# Mutations at the interface of an antibody Fv with 5'-methylthioadenosine phosphorylase

The target is 5'-methylthioadenosine phosphorylase from Alphaproteobacteria.

Target sequence: MKRLIFALAATLTTGTAAADGFVMGAGRWTCEQVLTIAAQAEGSEFEQLAGWLMGFWSHATFQRETRFIDIVEDVGGRGIFDATMGECQRAPGDTQLYIVSRSMIENTK

Starting Fv, with heavy chain (HC) and light chain (LC) each numbered sequentially: VH: QVKLQQSGAEFVKAGASVKLSCKTSGYTKTPLFLHWVKQSPGQGLEWIGEIITSSGTTNYNQKFKGKATLTVDKSSSTAYMHLNSLTSEDSAVYYCTSLVSPSPSWGQGTTVTVSS VL: DIELTQSPLSLPVSLGDQASISCTSSQSLLFSEEYSYLHWYLQKPGQSPKLLIYTESKRFSGVPDRFSGSGSGTDFTLKISRVEAADLGIYFCSQTLSDEYTFGGGTKLEIK

The two are predicted to dock like this:
């Protein structure tokens, strides 16, 4: 039942469980894996990585103020991809992509 | 393991330019980011800049903008650093490196000696 | 620029001693409250620098457990519990939090 997933996600966002979410897809990959995939710059894993990032940041723009939205529009999807690879090269190799991405969003003002 | 092979020592006159190379050798994949670091005699390490090897996109330390130019030739897996208008202050060992990345590696260094 | 100040500049030791090297940052190196982007390198005589410790306290692969890193966001310490001849050289701290990476001035670990 595909529609039940959306209903459960909506009810889970109101509690103290806001400290933990549920991550699917490329967001679960480690920075070591992400950097390896990005270096190849092609293939289905590269496209999944890029799509996950654009989707994650797109959702964030619905949660944030106009200044944040303007920054994301100005930087663009390529800029966000490159900046995320930059953060992954600096993070420990076993760090998951969603952790890096959440931190970047949180620090973008 | 990533192996980074740098070009040989350079002995040049002030005002000249040099182009240093850094090749990813063997069967290893080229790191996504390559960095260049300067080590002057009696001084610490200075980060010059980085290049994304898949796209050629660069980011420079402000101090080295106009001095250093980073490029990459993807077909040969070779990165380059061009240093222009050399002075005695440019005499140093220059490293290419992947720094902290999951497979950190440093080239052996290239010594540049600038004479008046 | 984020400035890193190392102390001491020179640290004479006897083999088997404990050694402690300090690195102080002009601003916090915390990223998202999980990582301090402070790293330690060792450059042995005639060699390129090599990574020892990354993100404050994580030992790089193959680095002996006598090396340990700690810190408080701005003040960082590298400790060597029992110095060996192979540990002699220059230790650099480095930060990668900002878009312009910086290094400390170095600490030379040498025999008394």
């Amino acid at each position: 039942m595909k529609r039940l997933i959306f209903a459960l996600a909506a009810t889970l966002t109101t509690g103290t469980a806001a400290a933990d979410g549920f991550v699917m897809g490329a967001g679960r990959w480690t920075c070591e894996q992400v950097l390896t995939i990005a270096a190849q710059a092609e293939g289905s894993e590269f496209e999944q990585l890029a799509g996950w990032l654009m989707g994650f940041w797109s959702h964030a723009t619905f949660q944030r103020e106009t200044r944040f939205i303007d920054i994301v529009e100005d930087v663009g999807g390529r800029g966000i991809f490159d900046a995320t690879m930059g953060e992954c090269q600096r993070a420990p190799g076993d760090t998951q992509l969603y952790i890096v991405s959440r931190s970047m969003i949180e620090n973008t003002k | 393991q990533v192996k980074l092979q740098q070009s040989g020592a350079e002995f040049v006159k002030a005002g000249a330019s040099v182009k240093l190379s850094c090749k990813t050798s063997g069967y290893t994949k080229t790191p996504l980011f390559l960095h260049w670091v300067k080590q002057s005699p009696g001084q610490g390490l200075e980060w010059i800049g980085e290049i994304i090897t898949s796209s050629g996109t660069t980011n420079y330390n402000q101090k080295f903008k106009g001095k250093a130019t980073l490029t990459v030739d993807k077909s040969s897996s070779t990165a380059y650093m061009h240093l222009n208008s050399l002075t005695s202050e440019d005499s140093a060992v220059y490293y290419c490196t992947s720094l902290v990345s999951p497979s950190p590696s440093w080239g052996q260094g290239t010594t540049v000696t600038v004479s008046s | 620029d984020i400035e890193l100040t190392q102390s001491p500049l020179s640290l004479p030791v006897s083999l088997g001693d404990q050694a402690s090297i300090s690195c102080t940052s002009s601003q916090s190196l915390l990223f998202s409250e999980e990582y301090s982007y402070l790293h330690w390198y060792l450059q042995k005589p005639g060699q390129s620098p090599k990574l020892l410790i990354y993100t404050e306290s994580k030992r790089f692969s193959g680095v002996p457990d006598r090396f340990s890193g700690s810190g408080s966001g701005t003040d960082f310490t590298l400790k060597i519990s029992r110095v060996e001849a192979a540990d002699l050289g220059i230790y650099f701290c480095s930060q990668t939090l900002s878009d312009e990476y910086t290094f400390g001035g170095g600490t030379k670990l040498e025999i008394k």

All structures and binding changes described here are computational predictions rather than experimental observations.

## The HC contacts with target Met85 and Gln89, and the LC CDR1 loop

Step 1 introduces HC p.Leu32Arg into the starting design, and predicted affinity falls sharply. HC Leu32, in CDR1, rests against target Ala38, Ala39 and Met85, whereas the arginine variant cannot be placed reliably on the target. A charged side chain is probably a poor match for this nonpolar patch. The starting design remains the current lead.

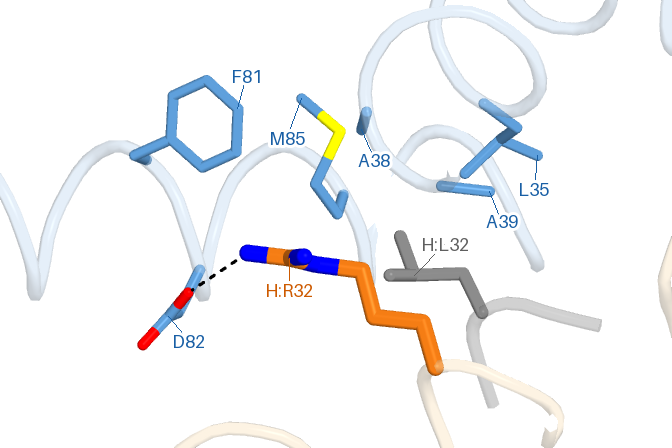
HC p.Leu32Arg near target Ala38, Ala39 and Met85, with the old side chain in gray, the new one in orange and target residues in blue. These views use one predicted model apiece and draw its polar contacts as dashes; the description keeps to bonds found in a majority of the models.

In step 2, HC p.Phe33Tyr makes predicted affinity fall. The original CDR1 ring lies over target Met85, Gly86 and Gln89. The variant has no dependable modelled complex, but since tyrosine adds only a hydroxyl, the site seems sensitive to extra size or polarity at the ring's tip. The mutation is dropped.

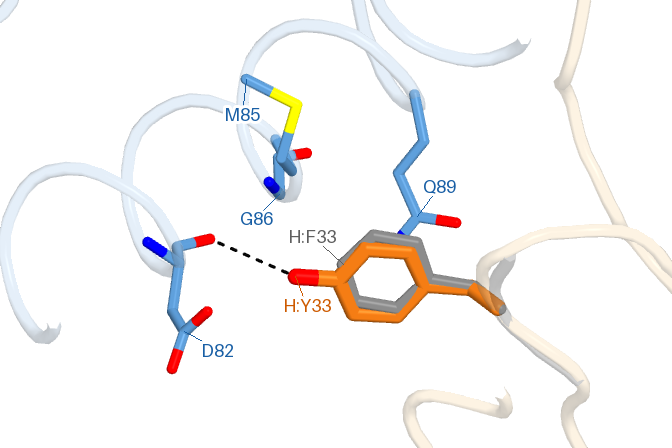
HC p.Phe33Tyr beside target Met85, Gly86 and Gln89.

Step 3 combines HC p.His35Tyr, HC p.Glu50Thr and LC p.Ser32Arg, and predicted affinity falls steeply. In the current lead, HC His35 (CDR1) and HC Glu50 (CDR2) hydrogen-bond to target Gln89, while LC Ser32 (CDR1) grazes target Ser103. The variant's binding geometry is uncertain. Disturbing the partners of target Gln89 is a plausible cause, although the arginine may contribute, and none of the mutations is kept.

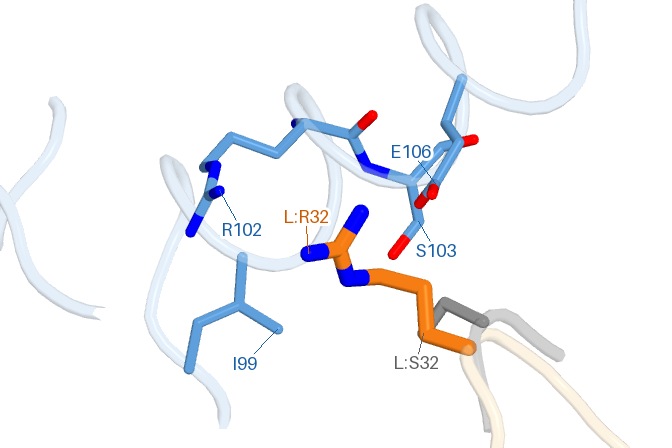
LC p.Ser32Arg, overlaid on the earlier design's pose, near target Ile99, Arg102, Ser103 and Glu106.

With LC p.Ser32Gly, LC p.Tyr35Phe and LC p.Thr96Gly in step 4, predicted affinity falls. LC Phe35 still lies against target Pro92 and Thr95 but loses the tyrosine's hydrogen bond to the latter. In CDR3, LC Gly96 keeps the backbone hydrogen bond to target Arg90 without the threonine's packing, and LC Gly32 only brushes target Asn107. A new hydrogen bond from LC Tyr37 to target Glu87 apparently does not compensate, and the set is discarded.

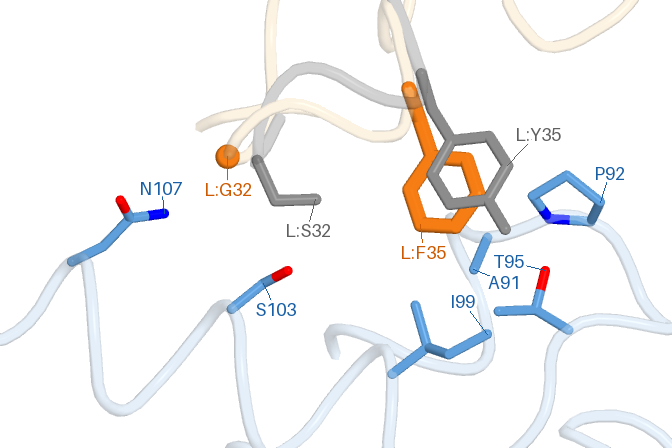
LC p.Tyr35Phe and LC p.Ser32Gly with target Pro92, Thr95, Ser103 and Asn107.

Step 5 tests HC p.Phe33Gln, which brings a large fall in predicted affinity. No trustworthy arrangement of the complex emerges. A flexible polar amide is presumably a poor substitute for the flat hydrophobic ring that covers target Met85, Gly86 and Gln89, and HC Phe33 stays.

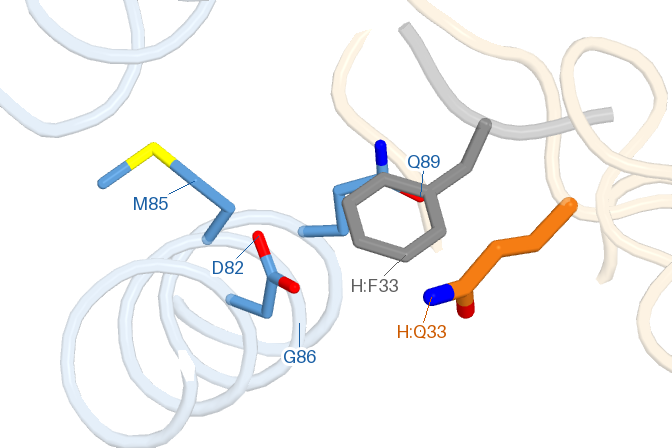
HC p.Phe33Gln next to target Asp82, Met85, Gly86 and Gln89.

Step 6 makes LC p.Glu34Tyr, LC p.Tyr37Phe and LC p.Lys58Trp together; predicted affinity falls markedly. Beforehand, LC Tyr37 (CDR1) sits against target Arg90 and Ala91, LC Lys58 (CDR2) meets target Pro92, and LC Glu34 has no persistent contact. The variant cannot be positioned with confidence, so its contacts offer no explanation. The starting design is still the current lead.

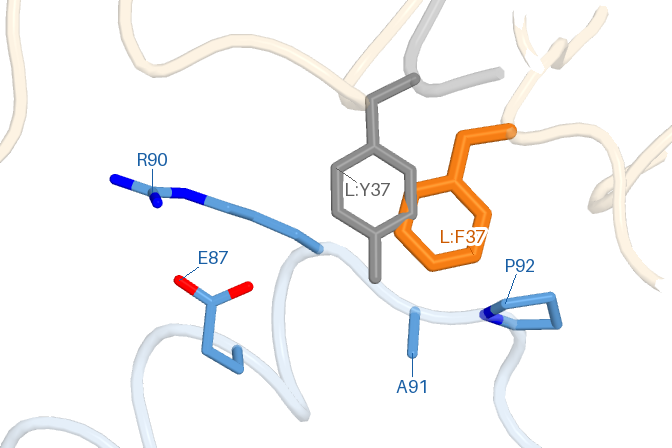
LC p.Tyr37Phe near target Glu87, Arg90, Ala91 and Pro92.

## HC CDR3 and the neighboring loops

In step 7, HC p.Val100Asn makes predicted affinity rise. Valine and asparagine at this CDR3 position both make only glancing contact with target Gln89 and Arg90, but elsewhere the backbone of LC Leu97 gains a hydrogen bond to target Arg90. A small amide may suit these polar surroundings or help nearby loops settle, though its own contacts explain little. This variant becomes the current lead.

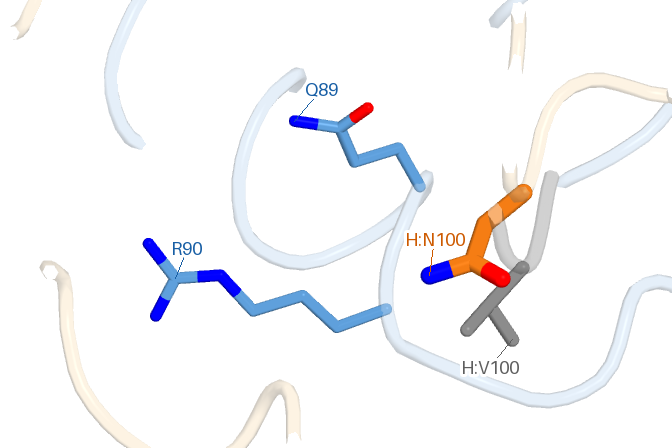
HC p.Val100Asn beside target Gln89 and Arg90.

Step 8 pairs HC p.Pro102Arg with LC p.Thr55Arg, and predicted affinity falls far below that of the current lead. HC Pro102 (CDR3) had rested on target Glu32 and Leu35, and LC Thr55 (CDR2) on target Pro92. The new complex is too uncertain to interpret. One or both of these sites may not accommodate a long, positively charged side chain, and neither arginine is retained.

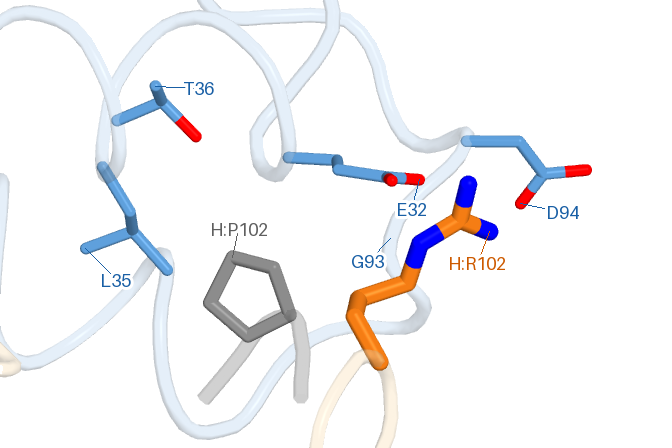
HC p.Pro102Arg, superimposed on the earlier design's pose, with target Glu32, Leu35, Gly93 and Asp94.

Step 9 applies HC p.Thr30Ile, HC p.Phe33Ile and the framework mutation LC p.Tyr54Phe, with a steep fall in predicted affinity. HC Ile33 reaches target Met85 and Gln89 but not Gly86, HC Ile30 loses a faint contact with target Ala39, and LC Phe54 meets target Ala91 instead of Pro92. The Fv shifts, so that HC Ser55 and HC Thr57 hydrogen-bond to target Asp82 while HC Glu50 releases target Gln89. LC Tyr37 and LC Lys58 also lose packing. This rearrangement may account for the result, and the variant is set aside.

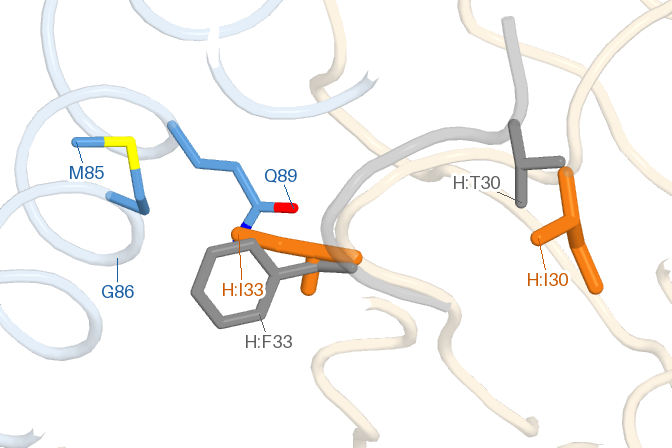
HC p.Phe33Ile and HC p.Thr30Ile, with the old binder overlaid on the new pose, and target Met85, Gly86 and Gln89.

After HC p.Ser54Tyr in step 10, predicted affinity falls. The CDR2 serine only skims target Ala38 and Ala41, whereas tyrosine presses against target Ala41 and Phe81 and hydrogen-bonds to target Asp82. Elsewhere, HC Pro102 leaves target Leu35, and LC Lys58 trades its contact with target Pro92 for a salt bridge with target Asp94. The bulky ring may gain local contacts at the expense of the wider fit, and serine is kept.

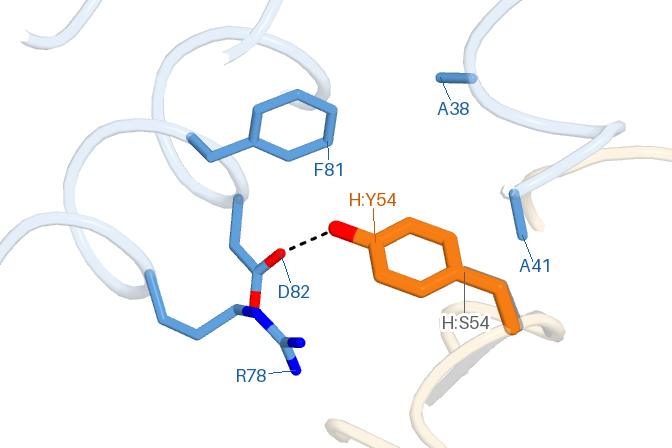
HC p.Ser54Tyr among target Ala38, Ala41, Phe81 and Asp82.

Step 11 brings together HC p.Leu32Tyr, HC p.Pro102Asp and LC p.Phe31Tyr, and predicted affinity rises. HC Tyr32 preserves the leucine's contacts and extends to target Leu35. HC Asp102 leaves the proline's site to lie against target Pro92 and hydrogen-bond to the backbone of target Gly93, while LC Tyr31 stays against target Ser103. HC Ser101 now packs against target Arg90 and hydrogen-bonds to the target backbone at Gln89 and Arg90, although LC Leu97 loses its bond. Broader nonpolar coverage and backbone recognition could both help, but their shares cannot be separated. All three mutations enter the current lead.

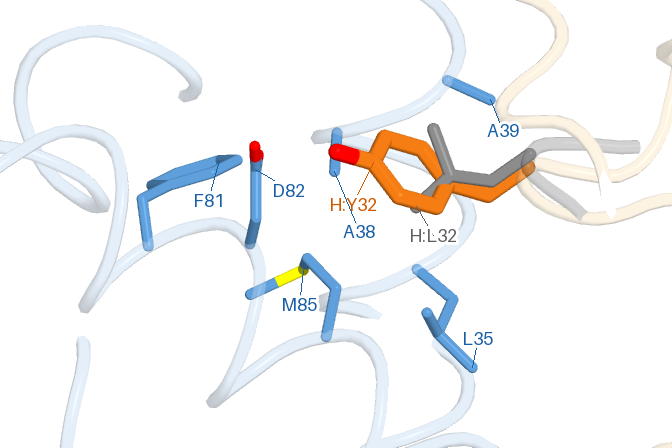
HC p.Leu32Tyr with target Leu35, Ala38, Ala39 and Met85.

## The surroundings of target Gly86, Gln89 and Arg90

In step 12, HC p.Phe33Ala and the reversion LC p.Tyr31Phe make predicted affinity fall. HC Phe33 in the current lead spans target Leu35, Met85, Gly86 and Gln89; alanine scarcely reaches the last of these, and LC Tyr101 loses its hydrogen bond to that residue. LC Phe31 adds packing with target Glu87 and a backbone hydrogen bond to target Asn107, and HC Lys29 meets target Thr36. The missing HC ring probably outweighs these gains, and the pair is rejected.

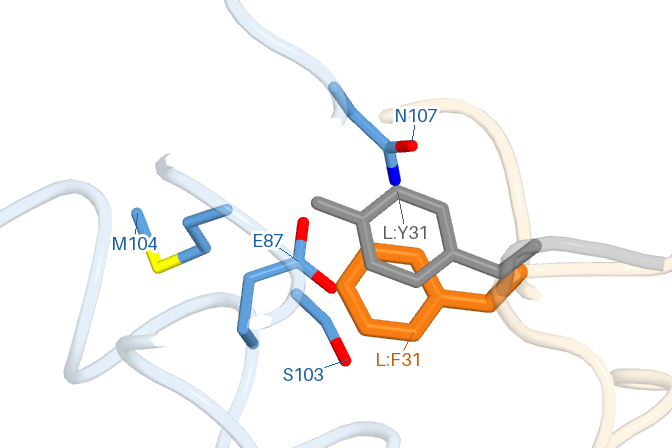
LC p.Tyr31Phe near target Glu87, Ser103, Met104 and Asn107.

Step 13 tries HC p.Phe33Tyr alongside HC p.Ser54Gly, and predicted affinity falls. HC Tyr33 gains a hydrogen bond to the backbone of target Gly86 but no longer contacts target Leu35. HC Gly54 gives up marginal contacts with target Ala38, Ala39 and Ala41. Although glycine may share responsibility, the result agrees with step 2 in suggesting a preference for phenylalanine. The current lead is unchanged.

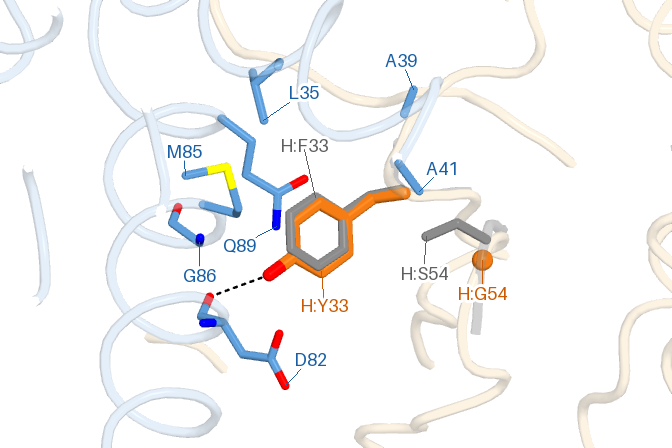
HC p.Phe33Tyr and HC p.Ser54Gly with target Leu35, Ala41, Met85, Gly86 and Gln89.

HC p.His35Val, HC p.Asn100Leu and LC p.Tyr37Ser make up step 14, in which predicted affinity falls sharply. HC Leu100 sits against target Gln89, as the asparagine does in the current lead. However, HC Val35 cannot supply the histidine's hydrogen bond to that residue, and HC Glu50 loses its own. LC Ser37 falls short of target Arg90. New packing by LC Glu34 on target Ile99 and LC Tyr35 on target Ala91 appears insufficient to offset these losses, and nothing is carried forward.

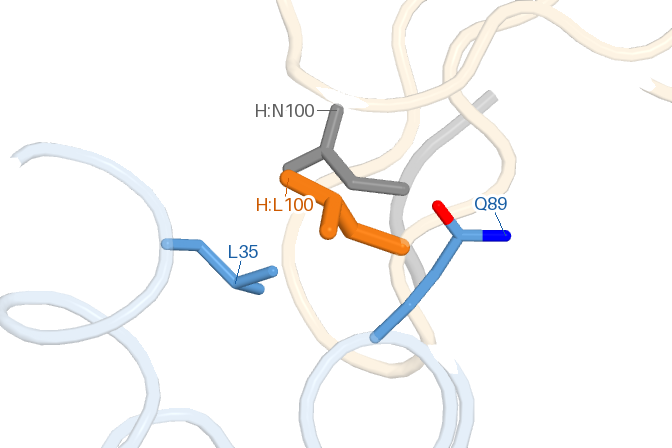
HC p.Asn100Leu beside target Leu35 and Gln89.

Step 15, with HC p.Glu50Ser and HC p.Asn100Ile, produces a large fall in predicted affinity. HC Ser50 no longer reaches target Gln89, and HC Ile100 hardly does. The Fv moves, costing HC Ser101 its bonds to the backbone of target Gln89 and Arg90 and taking HC Tyr32 away from target Leu35. Together with steps 3 and 14, this suggests that target Gln89 needs precisely placed polar partners. Both mutations are dropped.

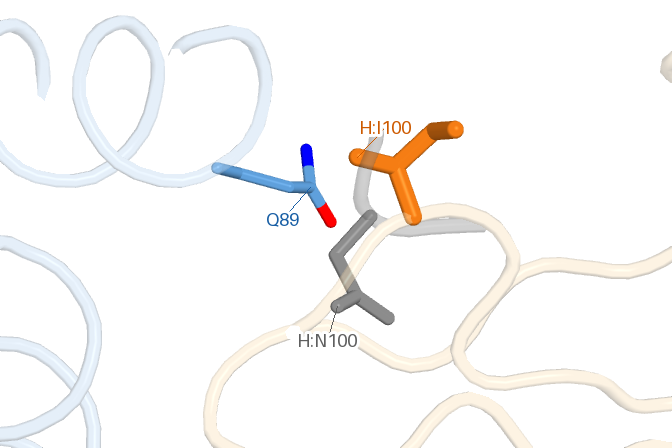
HC p.Asn100Ile next to target Gln89.

With HC p.Ser101Ala and LC p.Glu34Gly in step 16, predicted affinity rises. HC Ala101 loses the serine's hydrogen bonds to the backbone of target Arg90 and Ala91, yet keeps the main-chain bond with target Gln89 and the packing against target Arg90. LC Gly34 sheds a slight contact with target Ile99. Nearby, LC Tyr35 gains packing on target Thr95, LC Leu97 replaces LC Thr96 as a backbone partner of target Arg90, and LC Glu33 approaches the like-charged target Glu87. These mixed changes do not clearly explain the gain. The variant becomes the current lead.

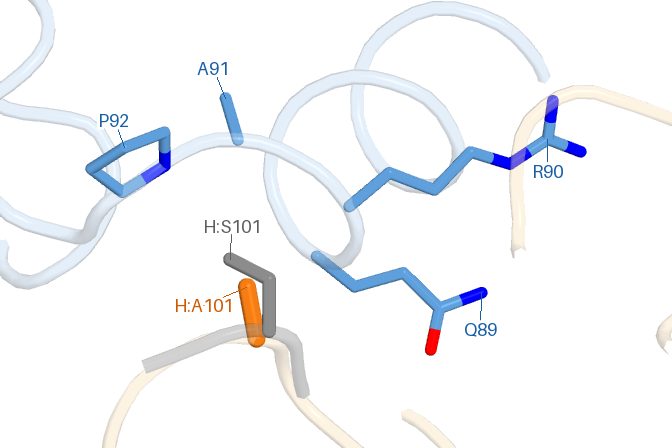
HC p.Ser101Ala with target Gln89, Arg90, Ala91 and Pro92.

## LC CDR1 at target Ser103 and Asn107, and the CDR2 loops

Step 17 introduces HC p.Ser55Ala, LC p.Tyr31Ala and LC p.Ser32Gly, and predicted affinity falls. In the current lead, LC Tyr31 leans on target Asn107 and LC Ser32 hydrogen-bonds to target Ser103 and Asn107. The smaller residues lose these interactions, whereas HC position 55 just grazes target Arg78 either way. Target Arg90 regains LC Thr96 as a partner but loses LC Leu97 and a salt bridge with LC Asp99. Trimming LC CDR1 seems the likelier cause, and the set is not kept.

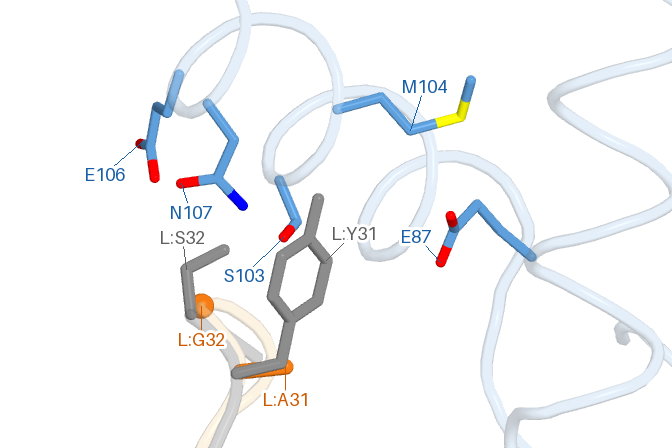
LC p.Ser32Gly and LC p.Tyr31Ala near target Glu87, Ser103 and Asn107.

In step 18, HC p.Glu50Ala, LC p.Ser32Gly and LC p.Lys58Leu together make predicted affinity fall. HC Ala50 forfeits the hydrogen bond to target Gln89, LC Gly32 loses those to target Ser103 and Asn107, and LC Leu58 retains only a light contact with target Pro92. LC Tyr35 packing and the LC Leu97 bond also suffer. LC Glu33 is no longer close to target Glu87, but any relief of repulsion is apparently too small. The current lead stands.

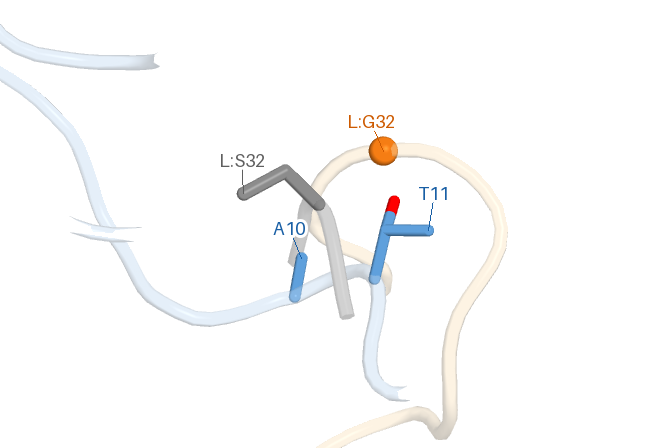
LC p.Ser32Gly, with the old binder overlaid on the new pose, and target Ala10 and Thr11.

## The interface as a whole

The best design comes from step 16, and its predicted affinity is far above that of the start, with a confidently modelled interface. It carries HC p.Leu32Tyr, p.Val100Asn, p.Ser101Ala and p.Pro102Asp, together with LC p.Phe31Tyr and p.Glu34Gly.

Final sequence: VH: QVKLQQSGAEFVKAGASVKLSCKTSGYTKTPYFLHWVKQSPGQGLEWIGEIITSSGTTNYNQKFKGKATLTVDKSSSTAYMHLNSLTSEDSAVYYCTSLNADSPSWGQGTTVTVSS VL: DIELTQSPLSLPVSLGDQASISCTSSQSLLYSEGYSYLHWYLQKPGQSPKLLIYTESKRFSGVPDRFSGSGSGTDFTLKISRVEAADLGIYFCSQTLSDEYTFGGGTKLEIK

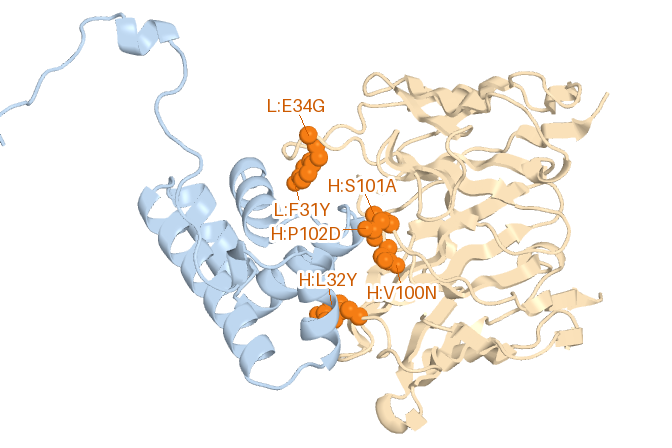
The whole final complex, with the target in pale blue, the binder in pale orange and side chains that differ from the start as orange spheres.

The predictions favor a binder centered on target Gln89 and Arg90. The glutamine takes hydrogen bonds from HC His35, HC Glu50, LC Tyr101 and the backbone of a small residue at HC 101. Beside it lies polar HC Asn100, the only gain traced to a single mutation. The arginine is held by LC Tyr37, LC Tyr101, the LC Leu97 backbone and acidic LC Asp99.

On one side, the nonpolar patch around target Leu35 and Met85 favors large, uncharged side chains, with phenylalanine at HC 33 and tyrosine or leucine at HC 32. On the other, target Pro92 is enclosed by HC Asp102 and LC Tyr35, Tyr54, Thr55 and Lys58. A ring at LC 31 and a hydroxyl at LC 32 appear to suit target Ser103 and Asn107, although that evidence comes from combined mutations.

The predictions argue against replacing HC Phe33, removing the polar partners of target Gln89, putting arginine into closely packed sites, or adding a bulky ring at HC 54. A new hydrogen bond does not ensure higher predicted affinity when existing packing is lost along the way.